The starting design is a nanobody (VHH) modelled against a putative acetyltransferase from Actinomycetes. Its CDR1 and CDR2 rest on a helical stretch of the target, while CDR3 reaches toward neighboring strands and loops.

Target sequence: MNPLISDRLRLRELRDEDLTDLVAWWQDPEVSISQGMGPLHPRPAAAIAEQFRAWCSNQGNDAGLVVTSREDGTVLGHVALFGATVHSRAATFAIMIGPPHQGRGYGTEATRLMLRYGFAELGLHRIQLGVMAYNERGIAAYKKAGFVEEGRAREAVHRNGTWYDQVHMGILAHEWQTTTSPTT

Starting binder sequence: EVQLLESGGGEVQPGGSLRLSCAASGFTFSTAFMSWYRQAPGKQREWVSIIYPSGYADYAESVKGRFTISRDNAKNTLYLQMSSLRAEDTAVYYCARINPFSGYYGDDDADYWGQGTLVTVKP

Backbone model:
Amino acid sequence: MNPLISDRLRLRELRDEDLTDLVAWWQDPEVSISQGMGPLHPRPAAAIAEQFRAWCSNQGNDAGLVVTSREDGTVLGHVALFGATVHSRAATFAIMIGPPHQGRGYGTEATRLMLRYGFAELGLHRIQLGVMAYNERGIAAYKKAGFVEEGRAREAVHRNGTWYDQVHMGILAHEWQTTTSPTT
Amino acid sequence: EVQLLESGGGEVQPGGSLRLSCAASGFTFSTAFMSWYRQAPGKQREWVSIIYPSGYADYAESVKGRFTISRDNAKNTLYLQMSSLRAEDTAVYYCARINPFSGYYGDDDADYWGQGTLVTVKP
């Protein structure tokens, strides 16, 4: 079983041609606002491209992969497991689906695929994330993928003069095994 | 363990030049994001320059055209060539390694710092 393929998606290494779309999407305010917890800081495209190259270098315990369509190879987004610790076998999940590709279930499918990769291939015990409380679509998608809300950091993020909660979610390896299949 | 050791600081006349070095160990240097920062007496530490693994470099506006950051991956060494030095460049200069994953949700943060090397530009 290829751990990087789902029904519609392939997770693969970063290629230079992907960067045009990924950098543009990363800097789109609608993406930055829903995913970012820092201030909106416009940055040179070359600097963001370097960050994607580092995120996707895959030379340590972290993993960064490009989400593509199996049908035609179209770049759909990026997924990552980062901050991985060998001792505790835990990592943080991040995902970006490009705005033209949102609303088609790709986010949930890519999340499930990355959970399978993280638990079954990388041997993680725990995968966690933080998400803005106003990102209701993201929270719903994470719940569909099996994440459980674990708490909230009240008024943890400032955005345009208002304070917002950050929702913390997590999933454990044994919970993932129960929700996906008893297959061994 | 990660170690960053700056050298090359000293006293210099206005308009002069100086080259700082930072010897790095304890990590894969060739793939690291590396930066210089500086801190003048009584001031906050400020970013000076960054160099990426590809060799792309960026600079604070106050030093553009006068400072050049470079790296020698074979020697695990970061450099800062400073020219046309001014009194306001007087500071302790720090080598720093940048964690690119902190930028996934915010600005890049230095995760390791050297001890610093003092640059004094005489008035």

All structures are computed rather than measured, as is the effect of every substitution. Residues are numbered sequentially along each chain, not by an antibody scheme.

Binder F33, Y52, S54 and Y56 cover the target surface between A46 and A54. In CDR3, P100 and F101 lie around target W55, and Y104 sits among target W26, W55, H78, A80 and A94, hydrogen bonding to H78. Binder Y105 makes backbone hydrogen bonds with target M37 and G38, while D107 and D108 bond to target H41 and Q51, respectively.

The variant Y56I+G103D is a poorer predicted binder than the start. Binder Y56 originally lies against target A46 and A47, and G103 grazes target W26, Q51 and W55. The variant has no reliable placement, so lost aromatic packing and a charge near two tryptophans are only possible causes.

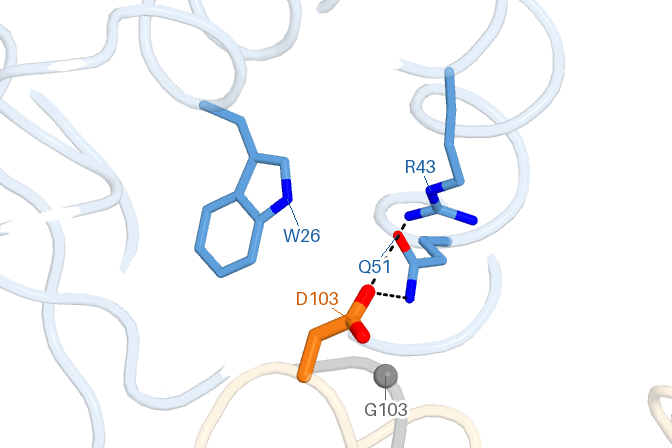
G103D near target W26, R43 and Q51, with the old side chain gray, the new one orange and target residues blue. Only one of the repeated predictions is pictured each time, with dashes for its possible hydrogen bonds; the text follows the consensus of the predictions, so the two can differ.

S54N+P100L is disfavored by the calculation. It replaces a serine that hydrogen bonds to target E50 and a proline that meets target A54 and W55. No dependable pose emerges. Leucine may loosen a loop that proline holds in shape, though either substitution could be responsible.

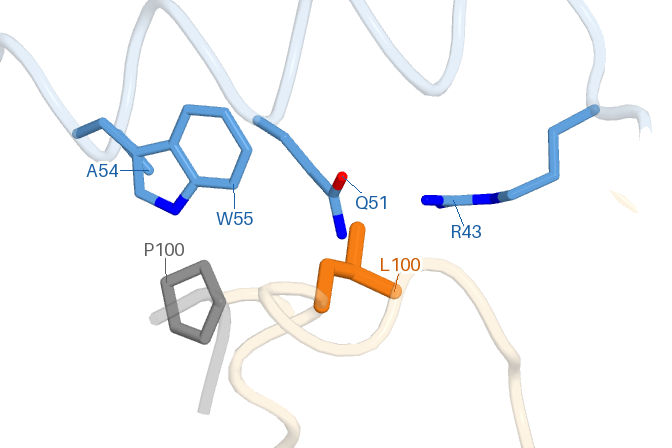
P100L laid onto the earlier design's pose, beside target Q51, A54 and W55.

Y52R+D107E gives a predicted loss. In the start, the Y52 ring rests on target A47 and E50, and D107 bonds to target H41. Longer, more flexible side chains may fit these sites less well, but the variant's position is too uncertain to tell.

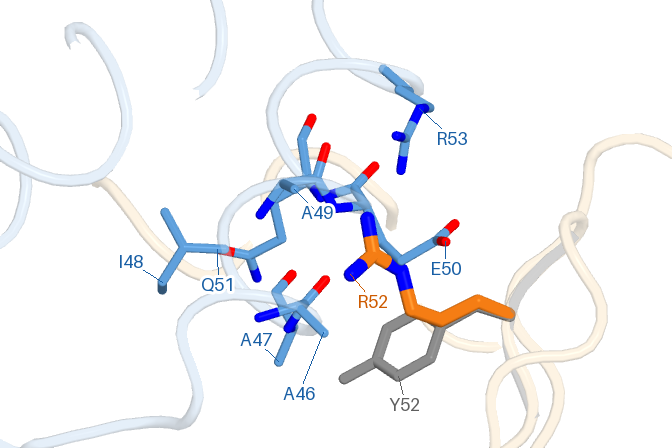
Y52R superimposed on the earlier design's pose, near target A47, E50 and Q51.

G103I+Y104L is expected to be a weaker binder. It adds a branched side chain at binder position 103 and removes the ring and hydroxyl that engage the target pocket around W26, W55 and H78. The new contacts cannot be assigned with confidence.

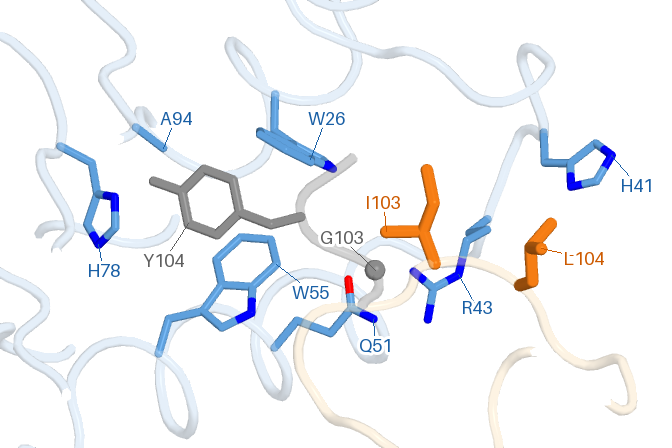
G103I and Y104L laid onto the earlier design's pose, among target W26, Q51, W55 and H78.

The pair P100L+Y104L is predicted to be damaging. Both original residues contact target W55, and the variant finds no convincing pose. Leucine is hydrophobic but offers neither proline's backbone constraint nor tyrosine's flat face, and either absence could matter.

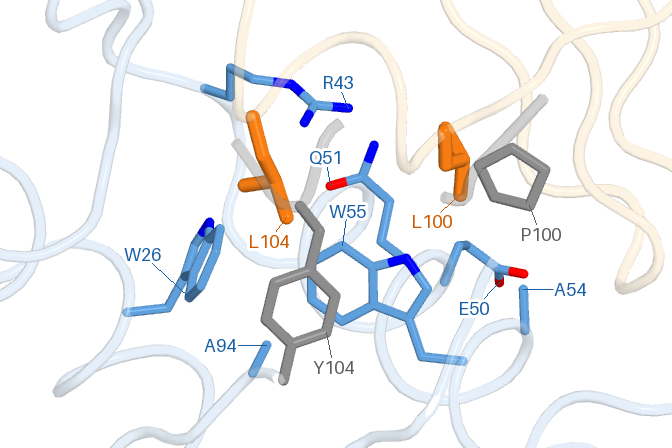
P100L and Y104L overlaid on the earlier design's pose, with target W26, A54, W55 and A94.

The calculation disfavors D58W+Y104H. Binder D58 only brushes target P44, whereas Y104 occupies the pocket. A smaller, more polar histidine might fill that space poorly, but with no trustworthy pose and a second substitution present, the cause stays open.

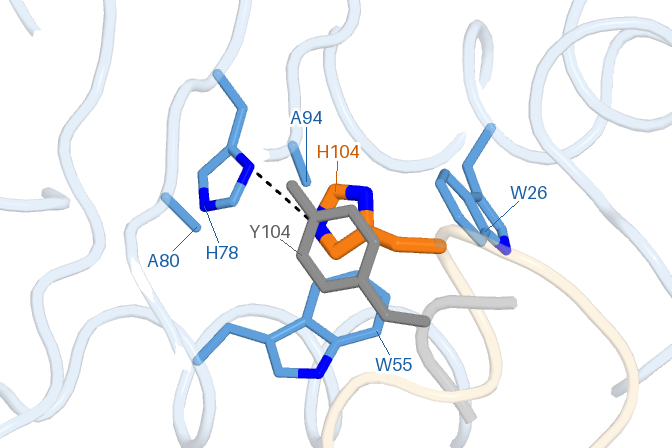
Y104H among target W26, W55, H78, A80 and A94.

D58E+Y105S produces a large predicted gain and becomes the running best. Where D58 scarcely reaches the target, E58 forms a salt bridge with target R43 and rests on P44, plausibly thanks to its extra methylene. Binder S105 still touches target F82 but gives up the tyrosine's contact with A94 and its hydrogen bonds to the backbone of M37, G38 and F93. Binder D107 also leaves target H41. The salt bridge may outweigh these losses, but neither substitution is tested alone.

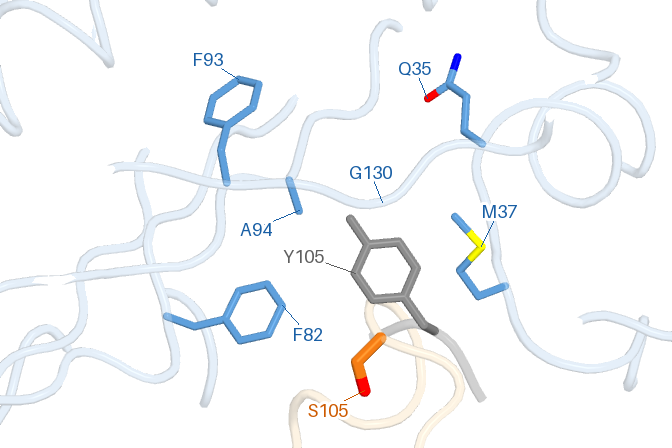
Y105S near target M37, F82, F93 and A94.

On this new background, Y104L+S105R is a far poorer predicted binder. L104 keeps target W26, W55 and F82 but loses A94 and H78, including the hydrogen bond. R105, like the serine, touches only target F82, and the whole binder shifts. This is consistent with the tyrosine anchoring CDR3, although the bulky arginine may contribute.

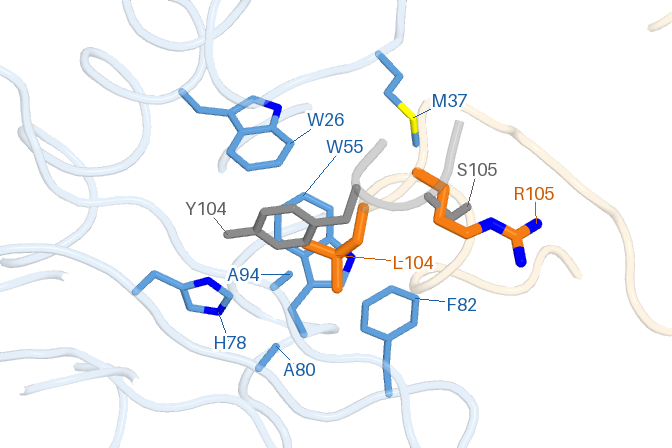
Y104L and S105R with target W26, W55, H78 and F82.

F33K+P100W is strongly disfavored. In the running best, F33 lies across target E50, Q51 and A54, and P100 also sits against A54. The variant cannot be placed reliably. Lysine may be a poor replacement for the flat ring despite the nearby acid, and tryptophan may be too large for the proline's site.

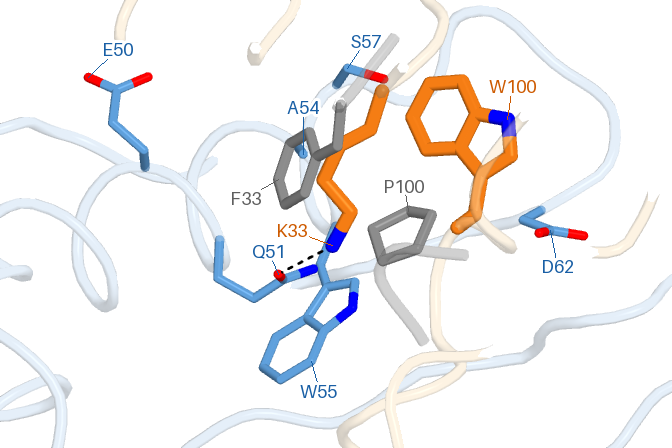
F33K and P100W beside target E50, Q51, A54 and W55.

G103F+D108G is expected to be a much stronger binder, and both substitutions are carried forward. G103 only skims target W26, while F103 packs against target Q51 and W55. Binder D108 has no steady contact by this stage, and glycine makes none either. Elsewhere, binder Y52 gains a hydrogen bond to target Q51, S54 gains a backbone hydrogen bond to target E50, and Y104 meets target A80. Binder Y56 and S105 lose target A46 and F82, respectively. The new ring probably fills unused space, though removing a charge or freeing the backbone at 108 could also help.

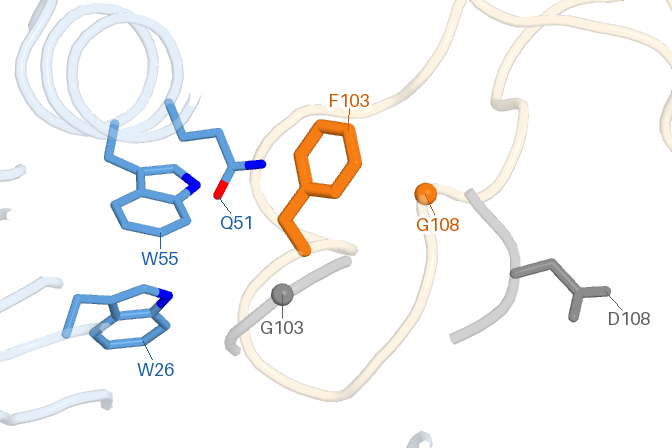
G103F and D108G, shown with target W26, Q51 and W55.

P53V+G108E brings a large predicted loss against the running best. V53 makes a backbone hydrogen bond to target E50, which proline only grazes, and E108 finds no steady partner. The bond from binder Y52 to target Q51 and the contact of Y104 with target A80 disappear, while Y56 and S105 regain their earlier partners. This reversal suggests an indirect effect on how the loops sit.

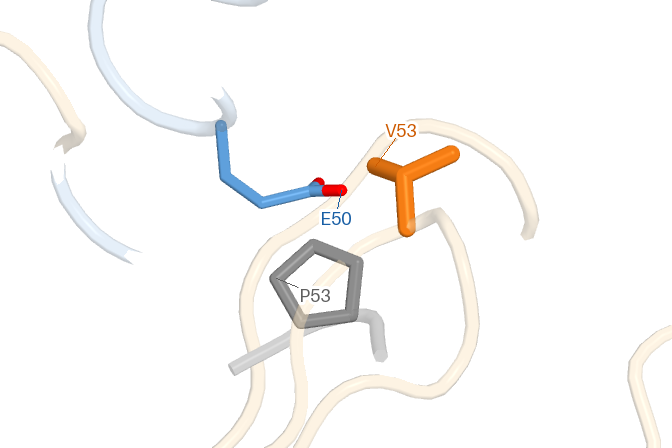
P53V next to target E50.

E58D+Y104W is predicted to be very damaging. The shorter aspartate loses the salt bridge with target R43. W104 extends to target I95 and M96 but gives up A80, F82 and the hydrogen bond to H78, and binder F103 comes away from target W55. Both insufficient reach at 58 and excess bulk at 104 are plausible causes.

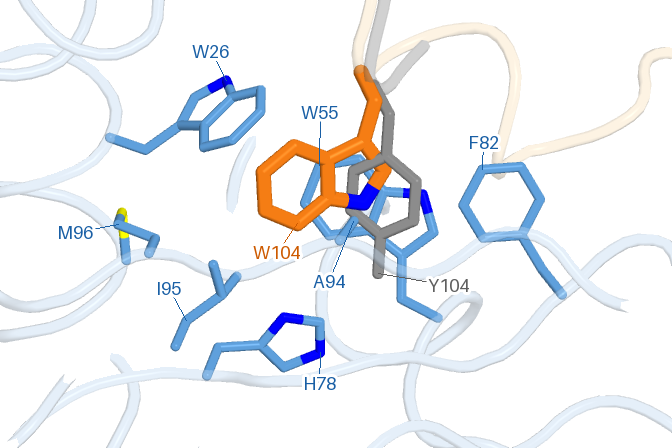
Y104W among target W26, W55, H78, I95 and M96.

Y104F+D107W is a weaker predicted binder than the running best. Phenylalanine retains most of the pocket contacts but, lacking the hydroxyl, no longer engages target H78. W107 settles on target P39 and H41, whereas D107 only brushes R43. The added packing may fail to repay the lost hydrogen bond, or may carry a cost of its own.

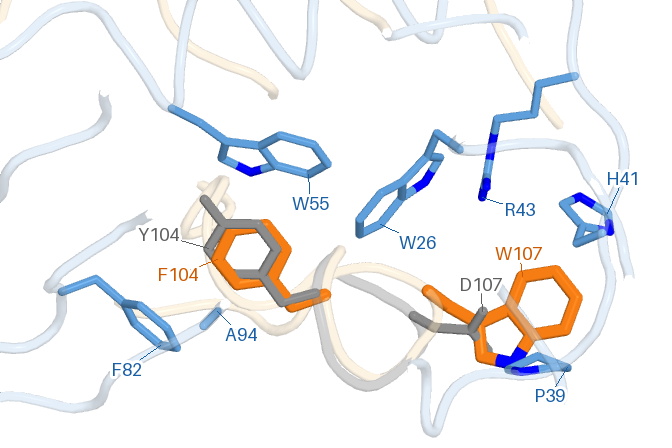
Y104F and D107W with target W26, P39, H41, W55 and F82.

The calculation heavily disfavors F101Y+F103V. Both phenylalanines lie against target W55, with F101 also meeting target D62 and F82, and F103 meeting target Q51. No credible pose is obtained. Valine may be too short to replace the ring, and the added hydroxyl at 101 may be hard to accommodate.

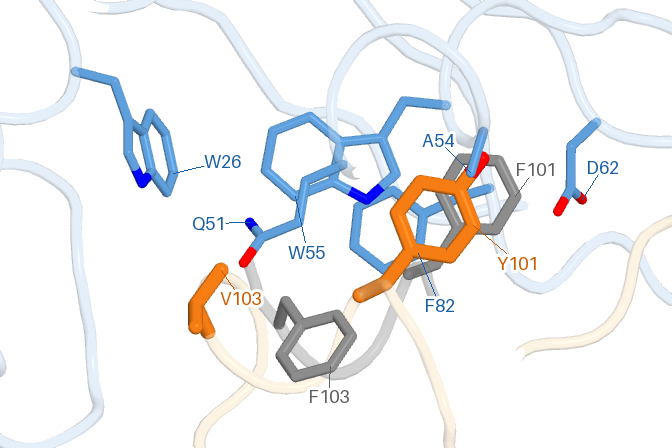
F101Y and F103V near target Q51, W55, D62 and F82.

P53N+G106E is expected to bind much more weakly. N53 grazes target E50 as proline does, and E106 lacks even glycine's faint contact with target G38. Binder Y52 loses its bond to target Q51, and S54 its backbone bond to target E50. Binder Y56 trades target P44 for A46, and F103 picks up target R43. Since neither substituted position makes much contact, altered loop shape is a reasonable inference.

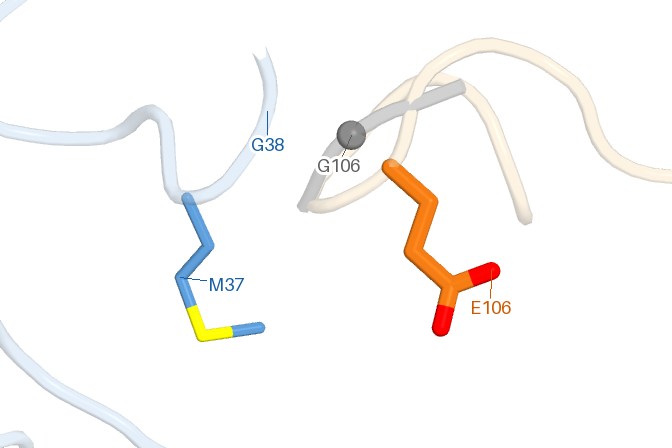
G106E beside target M37 and G38.

The best design overall is D58E+G103F+Y105S+D108G, a far better predicted binder than the start, with a confidently modelled interface.

Final binder sequence: EVQLLESGGGEVQPGGSLRLSCAASGFTFSTAFMSWYRQAPGKQREWVSIIYPSGYAEYAESVKGRFTISRDNAKNTLYLQMSSLRAEDTAVYYCARINPFSFYSGDGDADYWGQGTLVTVKP

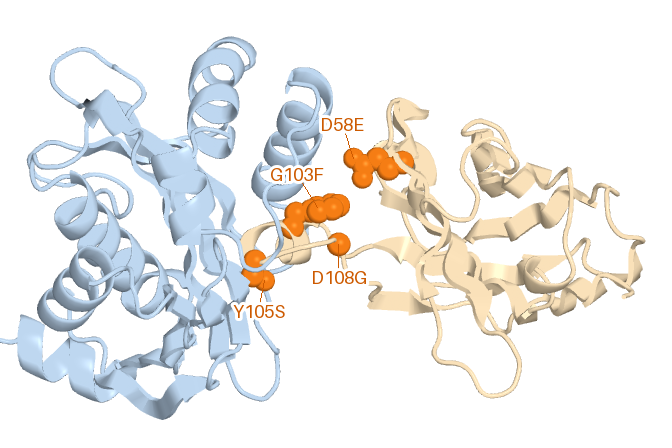
The final complex, with the target pale blue, the binder pale orange and side chains that differ from the start as orange spheres.

For this target, the predictions favor an aromatic CDR3 cluster around target W55: phenylalanines at binder positions 101 and 103, and a tyrosine at 104 that both fills the pocket and hydrogen bonds to target H78. Along the helical surface, the favored design keeps rings at binder 33, 52 and 56, a serine at 54 for target E50, and a proline at 100. Binder position 58 appears to need an acid as long as glutamate to reach target R43, while small residues suffice at 105 and 108.

The predictions argue against replacing binder Y104 with leucine, histidine, phenylalanine or tryptophan, and against exchanging the rings at 33, 52, 56 or 103 for charged or aliphatic side chains. They also favor keeping P53, G106 and G108, which may shape the loops despite making little contact. Every substitution is assessed as part of a pair, so these preferences for single positions remain inferences.